Interviewer: What stands out at this site on the target, a DUF4365 domain-containing protein from Planctomycetota?

Designer: An arginine in a loop just past a helix, touched by both helices of the starting 65-residue minibinder. All structures and outcomes here come from computation, not laboratory measurement.

Interviewer: The target sequence is: MGITDFLGGRGEAIAFARLTRICRTDADLPFFWPHFLGEKCETFDFLVELVDAGERTPFFFVQVKTTRKSFTTTQSPPRLRVEVAEKDIRRMASYPAPTYIIGVQEVEERAFIVSVLGTMSDAISSISTAHELTGETLWLLWDEVRDYWREHEMSHLASSFLN

The starting binder is: MKFIEDDPGISILIQLVMQWREVAKKAGIDLSEGDREYALYFERLYEAIKNGELTLEEAEELIAA

This is the structural model for those sequences.
Amino acid sequence: MGITDFLGGRGEAIAFARLTRICRTDADLPFFWPHFLGEKCETFDFLVELVDAGERTPFFFVQVKTTRKSFTTTQSPPRLRVEVAEKDIRRMASYPAPTYIIGVQEVEERAFIVSVLGTMSDAISSISTAHELTGETLWLLWDEVRDYWREHEMSHLASSFLN
Amino acid sequence: MKFIEDDPGISILIQLVMQWREVAKKAGIDLSEGDREYALYFERLYEAIKNGELTLEEAEELIAA
Repeated sequence: MGITDFLGGRGEAIAFARLTRICRTDADLPFFWPHFLGEKCETFDFLVELVDAGERTPFFFVQVKTTRKSFTTTQSPPRLRVEVAEKDIRRMASYPAPTYIIGVQEVEERAFIVSVLGTMSDAISSISTAHELTGETLWLLWDEVRDYWREHEMSHLASSFLN
Repeated sequence: MKFIEDDPGISILIQLVMQWREVAKKAGIDLSEGDREYALYFERLYEAIKNGELTLEEAEELIAA
């Protein structure tokens, strides 16, 4: 197993642990249930379901990027030096469900989350560290994803595959 | 609303997740199977370690069993 495979696995474990912390004051449950999609799933590493967010479970998809590189020193806030290919950015930006990048600094075991929305950029070479994946950010993420699906909850699929 | 912001204990939780991933890989178990059950299990083990009821080594042995 090469160093890159080890880093990816560590990054996924860190992201999983950070997403599943039992840190809600209204329940003895985490905000999220992440489901690992495996190495063969393009673009996304996790399907993440919201916990206790209504009768229709809201969800989002995540790509995890992991680095041992130091943070940048020339920006405020510092940026995490992870790279996301243009193909993945385009797929994430156009996906009909919410999508996010979780960047992991492997040495410090810190994770940060960003949306690809709001830019129509090419590949990403760094992400903001303004949104560390802890406490308040977890709650805000849960809230915004829940609100997204409630806004889009107006109709059911009209299926030709009725039982 | 209150959140638990404690970072010192997160390294223990991460080690438990890493142990499970290694065990599952060795046994040929799909990492996506039982994610909810494992997340809750890891948090219970973590709480036991925090309370002095288990060592990390003992918790890793339980995961490997």

Each round makes a swap in the baseline, the best binder so far. What happens with E to N at position 43?

Designer: E43, in the binder's second helix, forms a salt bridge with that arginine, target R21, and a hydrogen bond to the backbone of target I22. With asparagine, computed binding goes up sharply, and this becomes the baseline. N43 hydrogen-bonds to the target's R21 and the backbone of both T20 and I22. A short amide, able to donate and accept hydrogen bonds, probably suits this loop better than a charge.

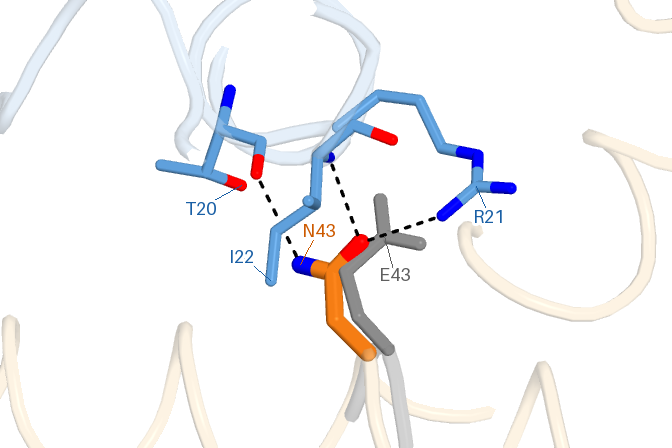
E to N at position 43 beside target T20, R21 and I22, with the old side chain gray, the new one orange and target residues blue. In every panel, a dashed line is a polar contact in that particular model; the text counts only contacts that most of the models share.

Interviewer: And D to A at position 35?

Designer: D35, in the second helix, now hydrogen-bonds to target H35. Computed binding is essentially unchanged, so the baseline stays. Alanine only grazes the target's F16, P34 and H35, suggesting that the hydrogen bond adds little.

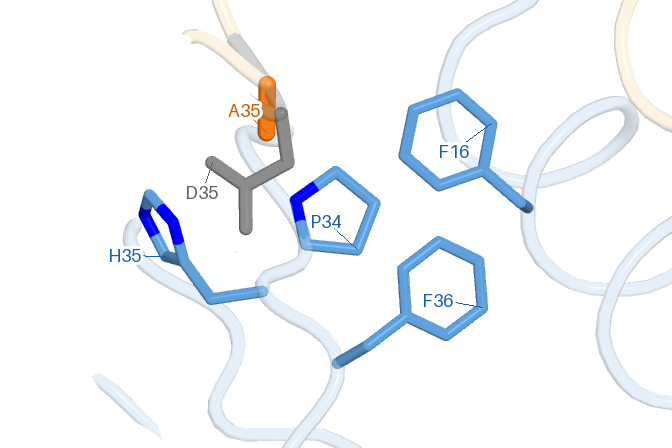
D to A at position 35, with target F16, P34, H35 and F36.

Interviewer: What about N to Y at position 43?

Designer: N43 holds the target's T20, R21 and I22 through hydrogen bonds. The tyrosine version is expected to be a much weaker binder, and asparagine stays. Tyrosine keeps the bond to I22 but loses the others, and binder E47 loses its salt bridge to target R21. The ring seems too bulky for this arrangement.

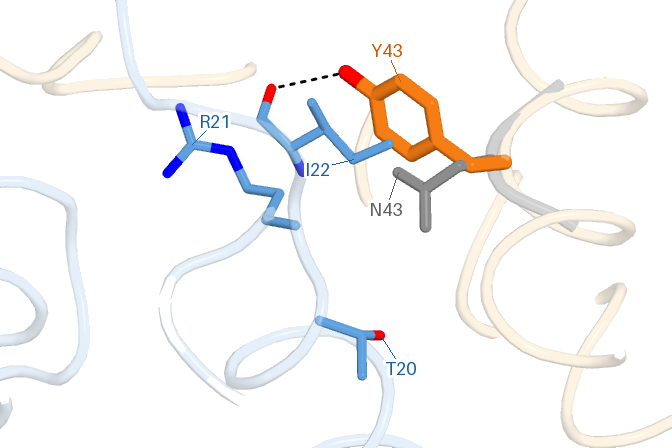
N to Y at position 43, with target T20, R21 and I22.

Interviewer: How does W to F at position 20 fare?

Designer: W20, in the first helix, rests against target F16. The swap is computed to be unfavorable and is dropped. Phenylalanine makes no lasting contact with the target, probably because its smaller ring falls short.

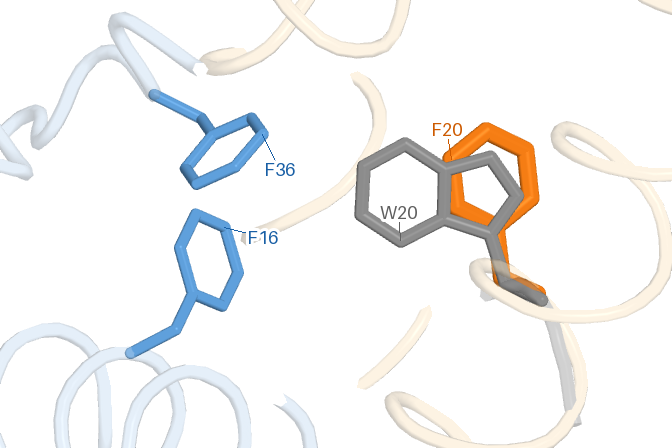
W to F at position 20, with target F16 and F36.

Interviewer: And F to Y at position 42?

Designer: F42, in the second helix, just brushes target F16. The modelled interaction gets much weaker, so phenylalanine remains. Tyrosine actually makes fuller contact with F16, while binder D35 leaves target H35. The contacts don't explain so large a drop, though burying a hydroxyl could be costly.

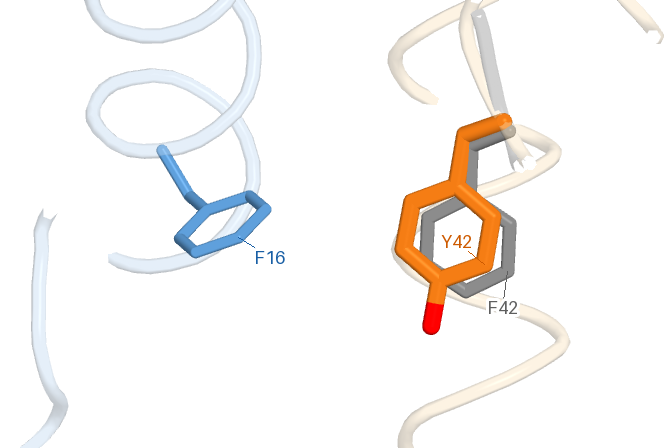
F to Y at position 42, with target F16.

Interviewer: What does I to V at position 10 do?

Designer: I10, in the first helix, lies against the target's R18 and R21. Computed binding goes down steeply, and the baseline stands. Valine touches the same arginines, so the cause is unclear. Being a carbon smaller, it may fit less snugly against their hydrocarbon stems.

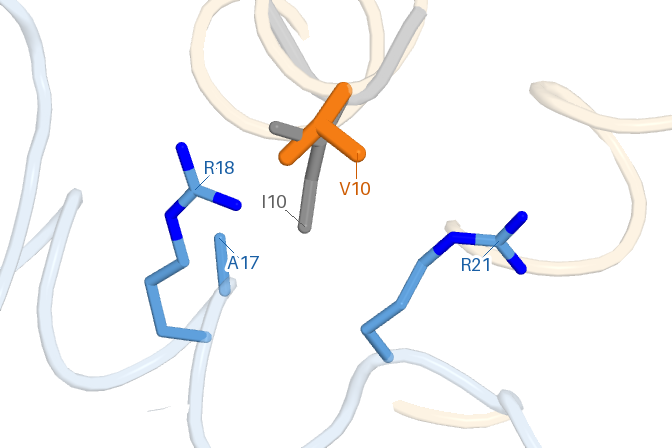
I to V at position 10, with target A17, R18 and R21.

Interviewer: And S to Q at position 11?

Designer: S11, in the first helix, hydrogen-bonds to target E109. This swap is computed to be strongly unfavorable, so serine stays. Glutamine hardly contacts E109 and loses the bond, presumably because it is too long to place its amide where the hydroxyl sits.

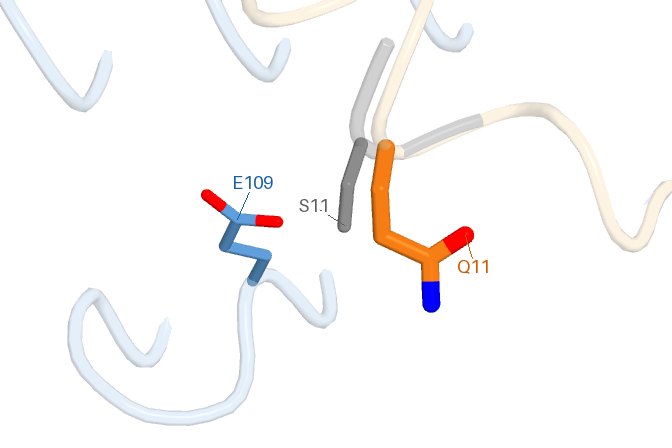
S to Q at position 11, with target E109.

Interviewer: What about I to T at position 4?

Designer: I4, in the binder's N-terminal loop, pairs backbone to backbone with target C23 and leans on target C23 and T25. The modelled interaction gets weaker, and isoleucine is kept. Threonine preserves the pairing and adds a hydrogen bond to the C23 backbone, but gives up the packing. Nonpolar contact appears to be worth more here.

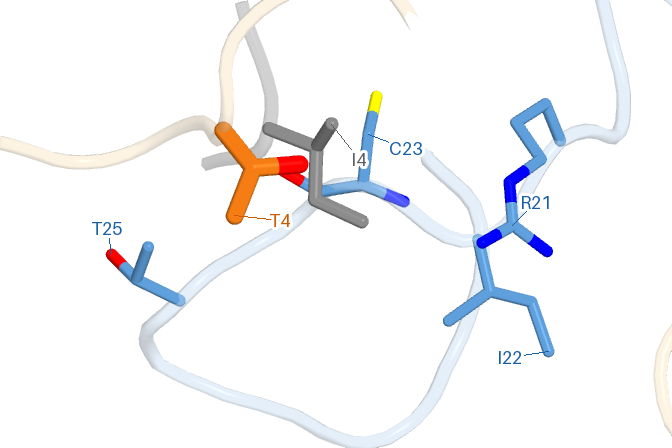
I to T at position 4, with target R21, I22, C23 and T25.

Interviewer: And Y to F at position 46?

Designer: Y46, in the second helix, sits against target R21. The result is expected to be a weaker binder and is set aside. Phenylalanine still touches R21, so the contacts offer no clear reason. Tyrosine's more electron-rich ring may suit the positive charge better.

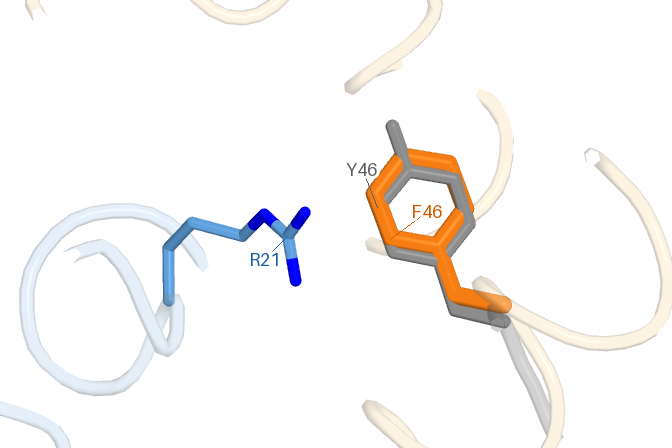
Y to F at position 46, with target R21.

Interviewer: How about F to L at position 3?

Designer: F3, in the N-terminal loop, touches the target's F31, G135, E136 and W139. Computed binding goes up, and leucine joins N43 in the baseline. L3 gives up W139, keeps the rest and reaches target C23 and R24. Nearby, binder K2 meets target T25, and binder E5 hydrogen-bonds to target T134. The smaller, branched side chain may let this stretch settle more closely.

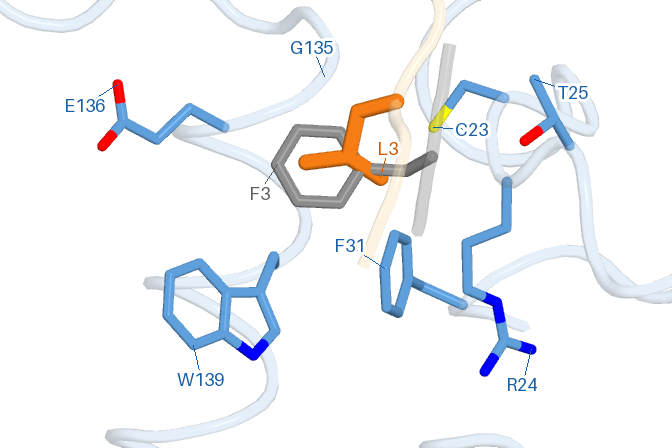
F to L at position 3, with target C23, R24, T25, F31, G135, E136 and W139.

Interviewer: What happens with I to R at position 10?

Designer: I10 still rests on the target's R18 and R21. With arginine, the modelled interaction gets far weaker, so the baseline holds. R10 loses contact with target R21 and brings its positive charge close to target R18. Repulsion probably compounds the loss of isoleucine's fit.

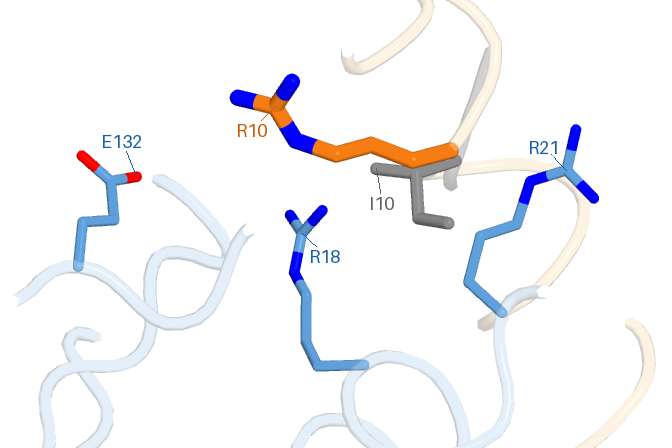
I to R at position 10, with target R18, R21 and E132.

Interviewer: And M to P at position 1?

Designer: M1, at the binder's tip, touches the target's R24, F31 and W139. The swap is computed to be about neutral, and methionine stays. Proline retains only W139, which suggests that the other contacts of this end residue contribute little.

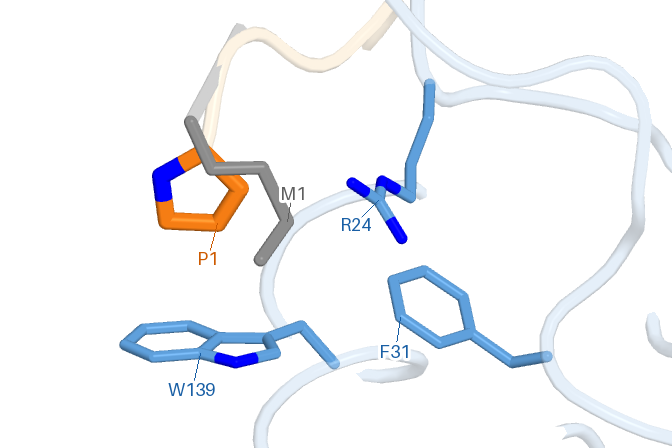
M to P at position 1, with target R24, F31 and W139.

Interviewer: What does W to F at position 20 do with L3 in place?

Designer: W20 still contacts target F16. Computed binding goes down a long way, and tryptophan remains. Phenylalanine again finds no stable hold on the target, even though binder F42 now meets F16. The larger ring's reach seems to matter in both baselines.

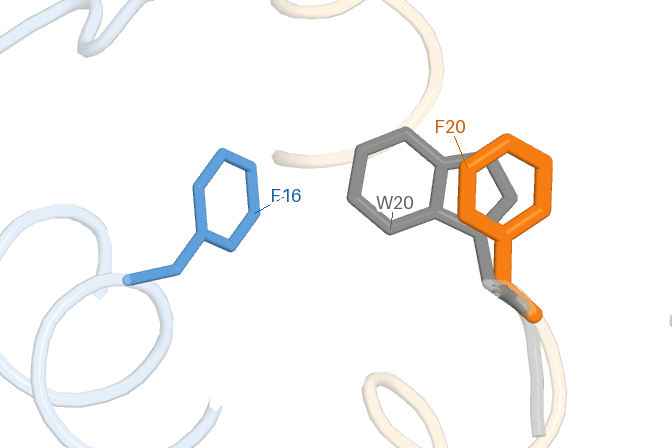
W to F at position 20, with target F16.

Interviewer: And R to K at position 21?

Designer: The binder's own R21, in its first helix, forms a salt bridge with target E12 and touches target A13. The modelled interaction stays about level, leaving the baseline as it is. Lysine keeps both contacts and adds target F36, so either positive side chain appears to serve.

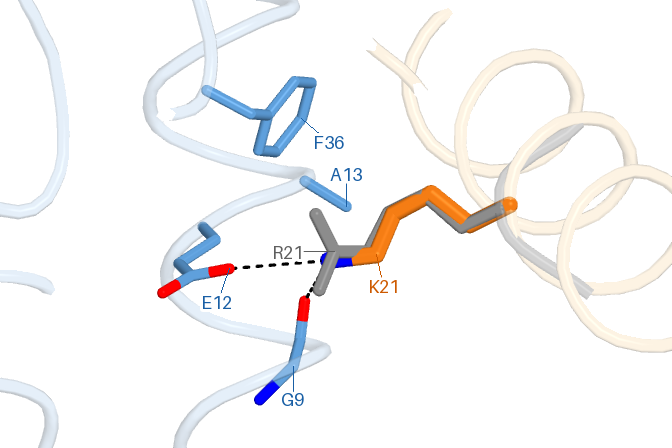
R to K at binder position 21, with target G9, E12, A13 and F36.

Interviewer: What about V to T at position 17?

Designer: V17, in the first helix, nestles against the target's A13, F16 and A17. Threonine is computed to be unfavorable and is not carried forward. It loses A17, and binder W20 slips off F16. The shapes are similar, so the likely trouble is a hydroxyl facing a nonpolar patch.

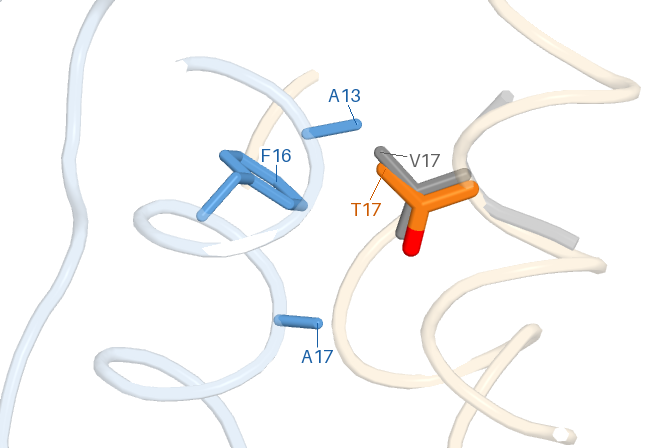
V to T at position 17, with target A13, F16 and A17.

Interviewer: And E to Y at position 47?

Designer: E47, in the second helix, forms a salt bridge with target R21. This variant is expected to be a far weaker binder, so glutamate stays. Tyrosine hydrogen-bonds to the backbone of target I22, but the salt bridge disappears, as does binder N43's hydrogen bond to R21. The acid probably helps hold that arginine in position.

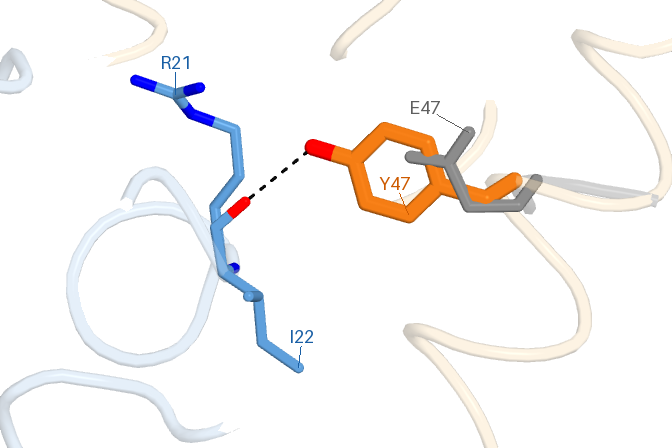
E to Y at position 47, with target R21 and I22.

Interviewer: Which design comes out best overall?

Designer: The one with E to N at position 43 and F to L at position 3. It is expected to be a much stronger binder than the start, and its interface is predicted with confidence.

Its sequence is: MKLIEDDPGISILIQLVMQWREVAKKAGIDLSEGDREYALYFNRLYEAIKNGELTLEEAEELIAA

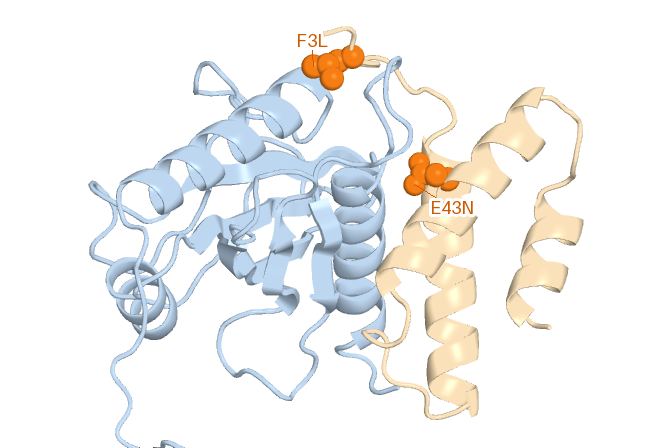
The whole final complex, with the target pale blue, the binder pale orange and the side chains that differ from the start as orange spheres.

Interviewer: So what does this target want from a binder?

Designer: Around target R21, the predictions favor a small amide at binder position 43 that also bonds to the loop backbone, an acid at 47, tyrosine at 46 and isoleucine at 10. Against the target helix bearing A13, F16 and A17, they favor nonpolar valine at 17 and tryptophan at 20, with phenylalanine over tyrosine at 42. Along the target's C23 to T25 stretch, leucine at 3 and isoleucine at 4 do best. Serine at 11 suits target E109, and arginine or lysine at binder position 21 suits target E12. Positions 1 and 35 tolerate the swaps tried.

The predictions argue against tyrosine at 43 or 47, a positive charge beside target R18, smaller side chains at 10 or 20, glutamine's extra length at 11, and hydroxyls at 4, 17 or 42.